The target is the S1-like domain of translation initiation factor 1A from Desulfurococcus amylolyticus.

Target sequence: GEIPLPNPDEGTIICGVVRHLGGDYLIAKCLDGVDRKIRIPGKLRRKVWITEGDIILVGLWDFSSEKGEVVYKYG

Starting antibody Fv, with heavy (HC) and light (LC) chains each numbered sequentially: VH: QVQLVQSGAEVKKPGASVKVSCKASGYTFTLAYINWVRQATGQGLEWMGWIQPGNGLTGYAQKFQGRVTMTRNTSISTAYMELSSLRSEDTAVYYCARQGHGHSPHALDYWGQGTTVTVSS VL: QSVLTQPPSVSAAPGQKVTISCSGSSSLIERNYVSWYQQLPGTAPKLLIYDDNKRPSGIPDRFSGSKSGTSATLGITGLQTGDEADYYCGTIDDSLDDAWVFGGGTKLTVL

Here is the predicted structure of the unmutated complex.
């Protein structure tokens, strides 16, 4: 099937996982050069394994482009 | 503009199955979760489950586990919900709804028009 | 188990103000984001408020949302007969793989 691609008009950006913070959060370095604290949604936590070095698609939140959550894991 | 267009009304007998389609347009189909929600006449909204179209992952409400299957065809931007072993209490309007990504990830920001399913003998 | 409680009905005259409450657990309300949906008779629900207090484009500012502790509130000022509808609050239950939870709905009558 098709994989999701980043679309700035829809608020998505590619990031690399730097480390887990424990629980539901990780730190990611995104293609715009910004490090962000990113939430792992409950839909993914027990279904998709995300580890350091993984490439992820991040959805940035409307009021704070410093924050977001994982939309998709590539690979 | 985002639009979700659902298949037409269905009349089914008890014990049958129904499959409702939801065709998405105006956004990247694989980026956003599609949720299915039903509503019996005069009743509230009842969540059935979600699907991530990019990878096919699903999460179902426990009430429907074993009877519901949510799928998608990404080449035509269409999500499907199939409910089996129908009974009269399954008579309802069935909605698909997009869960926003990036812009409103905690809301169902666009809804289909609804598909009436009537289960009667 | 996850429950959002709304009054079953509210009413007010045209031009008046009304509020609709939505209460639940700390995990559903306080530590999560509340959205509100308007369902006009015979139509699909429509997003009215997201992220507790934000309006999508096209929703007039006489609709507002607020949240305090474990209670969220939808406010509607300048009531019009076209506001007669069912109103639902909704949140995500993180503990159930982000299952949606809706309140039971509130029927607004404009007298």
């Amino acid at each position: 099937g098709e994989i999701p691609l980043p679309n700035p008009d829809e608020g998505t950006i590619i990031c690399g996982v730097v480390r887990h913070l424990g629980g539901d959060y990780l730190i990611a370095k995104c293609l715009d050069g910004v490090d962000r604290k990113i939430r792992i949604p409950g839909k993914l936590r027990r279904k998709v394994w995300i580890t350091e070095g993984d490439i992820i698609l991040v959805g940035l939140w409307d009021f704070s482009s410093e924050k977001g959550e994982v939309v998709y894991k590539y690979g | 503009q985002v639009q979700l267009v659902q298949s037409g009304a269905e009349v089914k007998k008890p014990g049958a199955s129904v499959k409702v389609s939801c065709k998405a347009s105006g956004y990247t189909f694989t980026l956003a979760y599609i949720n299915w929600v039903r509503q019996a006449t005069g009743q509230g909204l009842e969540w059935m489950g979600w699907i991530q179209p990019g990878n096919g992952l699903t999460g179902y409400a426990q009430k429907f586990q074993g009877r519901v299957t949510m799928t998608r065809n990404t080449s035509i931007s269409t999500a499907y919900m199939e409910l089996s072993s129908l009974r009269s209490e399954d008579t309802a309007v069935y909605y698909c709804a997009r869960q926003g990504h990036g812009h409103s990830p905690h809301a169902l920001d666009y809804w289909g028009q609804g598909t009436t399913v009537t289960v009667s003998s | 188990q996850s429950v959002l409680t709304q009054p079953p009905s509210v009413s007010a005259a045209p031009g008046q103000k009304v509020t609709i409450s939505c209460s639940g657990s700390s995990s559903l309300i306080e530590r999560n984001y509340v959205s509100w949906y308007q369902q006009l008779p015979g139509t699909a629900p429509k997003l009215l408020i997201y992220d507790d207090n934000k309006r999508p484009s096209g929703i007039p500012d006489r609709f507002s949302g607020s949240k305090s502790g474990t209670s969220a509130t939808l406010g509607i000022t300048g009531l019009q007969t076209g506001d007669e509808a069912d109103y639902y609050c909704g949140t995500i239950d993180d503990s159930l793989d982000d299952a949606w939870v809706f309140g039971g709905g509130t029927k607004l009558t404009v007298l």

All structures and binding effects described here are computed predictions, not measurements.

Is the HC S104E variant predicted to bind more strongly than the starting design, or more weakly? Neither; they fare equally poorly. With serine or glutamate at this CDR-H3 position, the antibody finds no reliable placement on the target, so there are no contacts to compare. The starting design remains the running best.

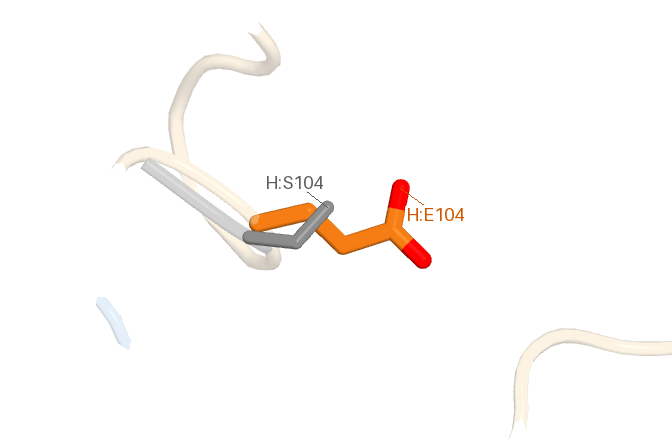
HC S104E, with the old side chain gray and the new one orange; target residues, otherwise blue, are too distant to appear. Here and below, any dashes link polar atoms that lie close in one sampled model; the description keeps to bonds found in a majority of the models.

Hypothetically, would HC L31N + N55T + H101A + H103T make binding worse or better? Neither, according to the prediction. These mutations span all three HC binding loops, yet the binding mode stays just as uncertain, and none is kept.

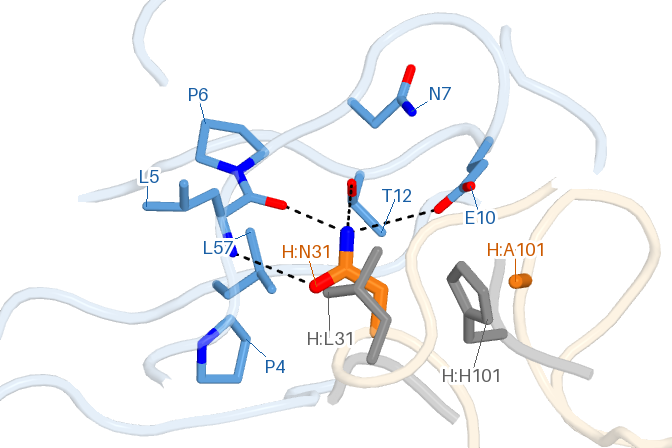
HC L31N and H101A, with target residues including P4, N7, E10 and L57.

Would the HC Q52F + T58Y + S104E + LC I92V variant outcompete the running best? Yes, it is predicted to, and a defined complex now emerges. In CDR-H2, HC F52 lays its ring against target V71 and Y72, nonpolar surfaces suited to phenylalanine, while HC Y58 makes a backbone hydrogen bond with target K47. HC E104 sits near the like-charged target D62, and LC V92 in CDR-L3 makes no lasting contact. No single mutation can be credited, and all four carry forward.

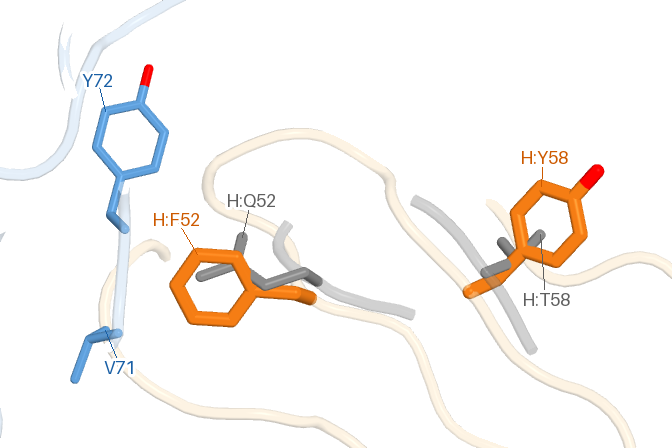
HC Q52F and T58Y, with target V71 and Y72.

Before HC G54I + LC Y50N goes on an order sheet, is it expected to hurt binding? No, it is essentially neutral. In CDR-H2, isoleucine rests against target P4 and Y72, which glycine only grazed. Meanwhile, the LC framework loses tyrosine's hydrogen bond to target D62 and its packing with target F63. A gain and a loss may be cancelling, and neither mutation is kept.

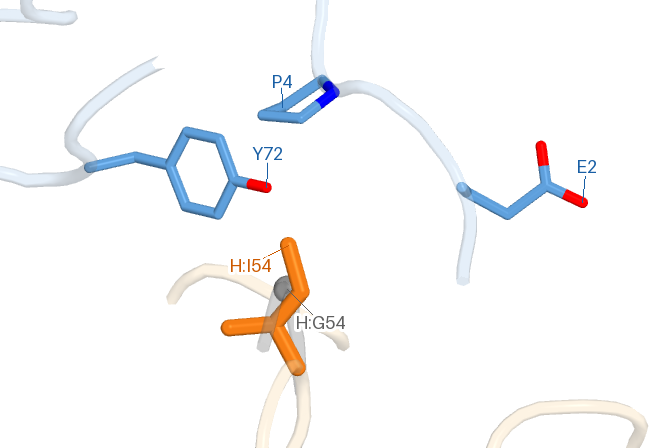
HC G54I beside target E2, P4 and Y72.

Which better describes the HC H103T variant: a stronger binder than the running best, or a weaker one? A weaker one, as modelled. This CDR-H3 histidine lies against target E10 and D62, while the smaller threonine retains only D62. The LC also loses contacts with target F63 and R45, including a salt bridge, suggesting an effect beyond the mutated loop. Histidine stays.

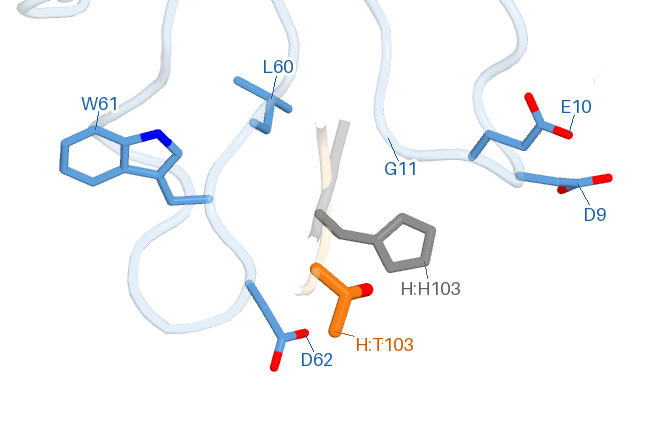
HC H103T, with target residues including E10, W61 and D62.

Would LC W100H make this antibody worse or better at binding? Better, the prediction says. The CDR-L3 tryptophan had no consistent target partner, whereas histidine hydrogen-bonds to target K43. A smaller ring with a nitrogen able to accept a hydrogen bond plausibly suits that lysine. HC E104 also gains contact with target W61, and this variant becomes the running best.

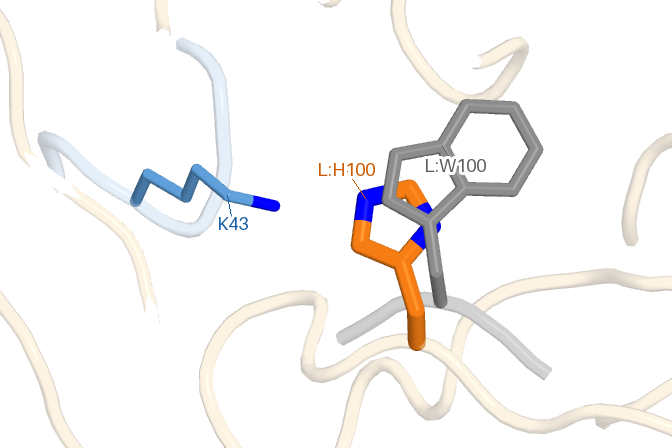
LC W100H beside target K43.

Would the HC N55V variant beat the running best to the target? No, it is predicted to lose. In CDR-H2, valine packs against target Y72, which asparagine only brushed. However, HC T28 loses its hydrogen bond to target N7, and HC E104 loses its packing with target W61. Those losses may outweigh the local gain, and asparagine is retained.

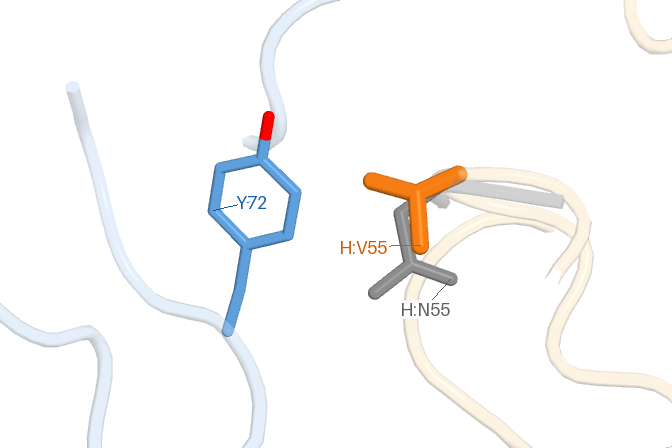
HC N55V beside target Y72.

Would ordering HC G54A + H103K + E104S + LC V92I mean giving up binding strength? Yes, predicted binding suffers. HC A54 gains packing with target P4 and Y72, and HC K103 with target D62, while LC I92 just grazes target R39. But HC S104 lacks glutamate's salt bridge to target R39 and contact with target W61, and hydrogen bonds to target N7, K43 and K47 disappear elsewhere. The blame cannot be assigned to one mutation, and the set is dropped.

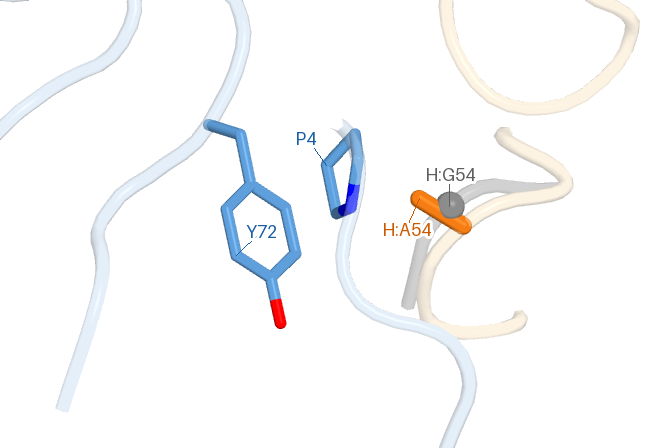
HC G54A beside target P4 and Y72.

Is the HC E104G + LC V92I variant a stronger binder than the running best, or a weaker one? Slightly stronger, by prediction. Glycine gives up the salt bridge to target R39 and only skims target W61, while the restored LC isoleucine makes a faint contact with that arginine. The backbone hydrogen bond between HC Y58 and target K47 also goes. These contacts do not explain the small gain, but both mutations carry forward.

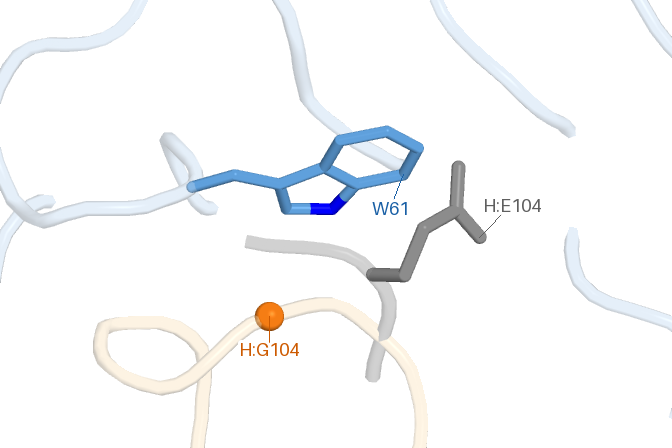
HC E104G near target W61, with the old binder overlaid on the new pose.

Hypothetically, would HC G54L worsen binding or improve it? Improve it, in the model. Glycine hardly reached target E2, P4 and Y72, whereas leucine settles against the P4 and Y72 rings, probably covering exposed nonpolar surface. Nearby, HC L31 gains packing with target L57 and V71 as HC F52 and N55 lose theirs with target V71 and Y72, respectively. LC Y50 also picks up target F63. The leucine joins the running best.

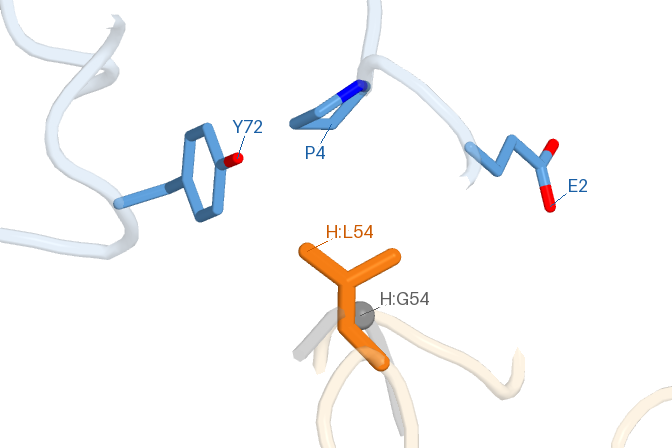
HC G54L beside target E2, P4 and Y72.

With that leucine next door, would HC N55V outcompete the running best? No, it is again expected to lose. Asparagine has no persistent target contact here, and valine merely brushes target Y72. Farther away, the backbone hydrogen bond between HC G102 and target D62 breaks, and LC contacts around target W61 and F63 rearrange. The cost seems indirect, perhaps through loop shape, and asparagine stays.

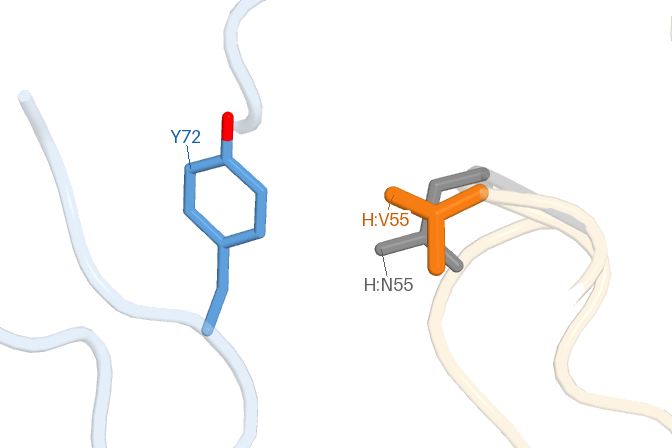
HC N55V, shown with target Y72.

Before HC H103S goes on an order sheet, does it hurt predicted binding? No, it is about neutral. Histidine now makes only glancing contact with target D62, and serine does the same, while contacts elsewhere are both gained and lost. Histidine was more engaged when threonine replaced it, which may explain the different outcomes. The running best is unchanged.

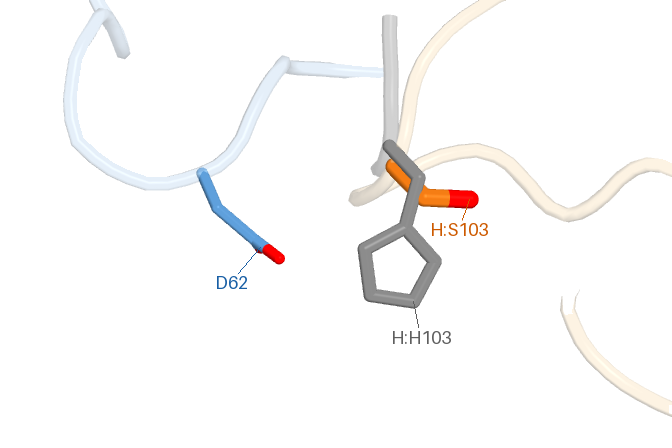
HC H103S beside target D62.

Which describes the HC H101F variant: stronger than the running best, or weaker? Weaker, as computed. This CDR-H3 histidine fits against target G59, E69 and V71 and hydrogen-bonds to E69. Phenylalanine keeps that packing, adding target T12 and a backbone hydrogen bond with target D62, but its ring cannot supply the bond to E69. HC contacts with target K43 and K47 are lost too. The site appears to prefer a polar ring, and histidine is retained.

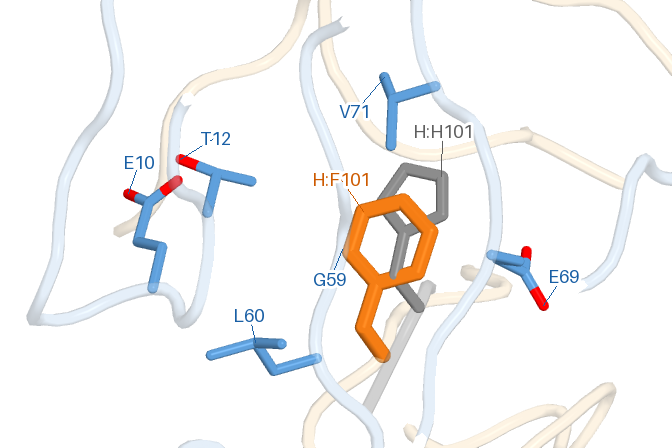
HC H101F, with target residues including T12, G59, E69 and V71.

Would HC H101I make binding worse or better? Far worse, by prediction. Isoleucine only grazes target E10, T12 and G59, losing both histidine's packing and its hydrogen bond to target E69. Alongside the milder loss with phenylalanine, this suggests that a flat shape and polarity both matter here. The mutation is discarded.

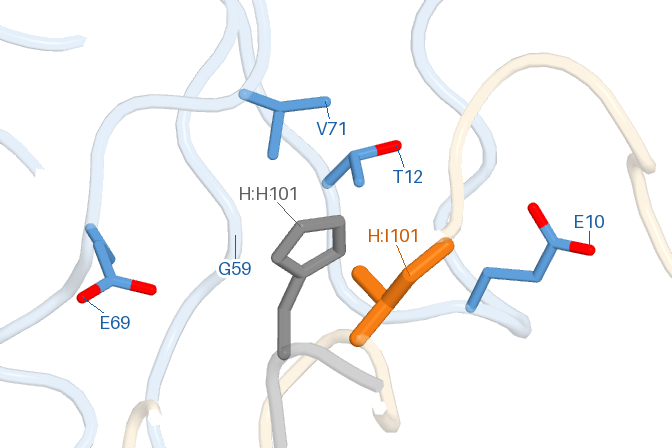
HC H101I, with target E10, T12, G59, E69 and V71.

Would the HC L54V + L57Q + Y58E + G104M variant outcompete the running best? No, it is predicted to lose by a wide margin. In CDR-H2, HC V54 still meets target P4 and Y72, and HC Q57 still meets target K47. HC E58, however, loses the backbone hydrogen bond to that lysine, which tyrosine had regained in the running best. In CDR-H3, HC M104 only brushes target D62, while HC H101 loses its packing with target G59 and HC G102 its backbone bond with target D62. Methionine may distort the loop, but the four effects cannot be separated. None is kept.

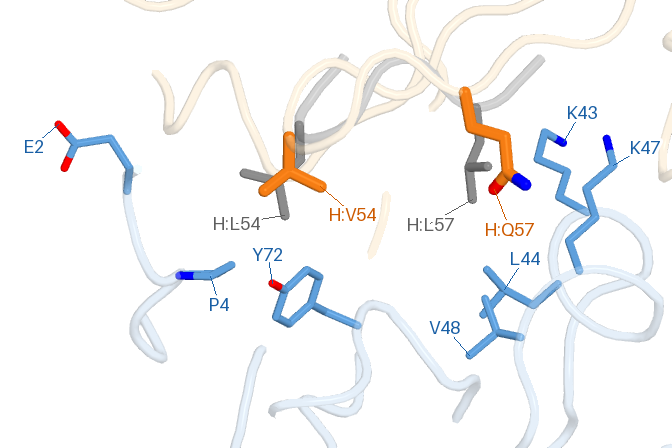
HC L54V and L57Q, with target residues including P4, K47 and Y72.

The overall best carries HC Q52F + G54L + T58Y + S104G + LC W100H, with LC position 92 back at its original isoleucine. It has a confidently modelled interface and is predicted to bind far better than the start.

Final sequence: VH: QVQLVQSGAEVKKPGASVKVSCKASGYTFTLAYINWVRQATGQGLEWMGWIFPLNGLYGYAQKFQGRVTMTRNTSISTAYMELSSLRSEDTAVYYCARQGHGHGPHALDYWGQGTTVTVSS VL: QSVLTQPPSVSAAPGQKVTISCSGSSSLIERNYVSWYQQLPGTAPKLLIYDDNKRPSGIPDRFSGSKSGTSATLGITGLQTGDEADYYCGTIDDSLDDAHVFGGGTKLTVL

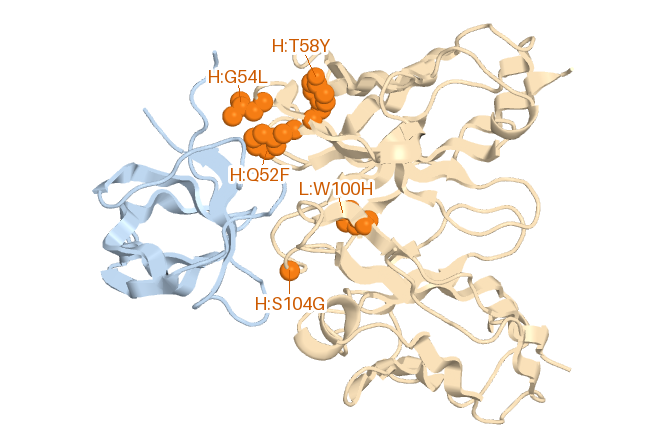
The final complex, with the target pale blue, the binder pale orange and side chains that differ from the start as orange spheres.

For this target, the predictions favor hydrophobic side chains over its P4, L57, V71 and Y72 patch, supplied by HC L31 and L54. In CDR-H3, they favor histidine at HC 101, which both packs and hydrogen-bonds at target E69, with the HC G102 backbone meeting target D62 and HC P105 resting on target R39 and W61. The aromatic LC Y33 and Y50 cover target W61 and F63.

The target's basic loop is best matched in these models by acidic and polar partners. LC D97 and D98 together form salt bridges with target R45, R46 and nearby R39, while LC H100 and HC Q99 hydrogen-bond to target K43. HC Y33, W50 and L57 add packing around target K43 and K47.

The predictions argue against phenylalanine and especially isoleucine at HC 101, valine at HC 55 and, in the setting tried, threonine at HC 103. They also counsel caution whenever extra local packing comes at the price of hydrogen bonds elsewhere in the interface.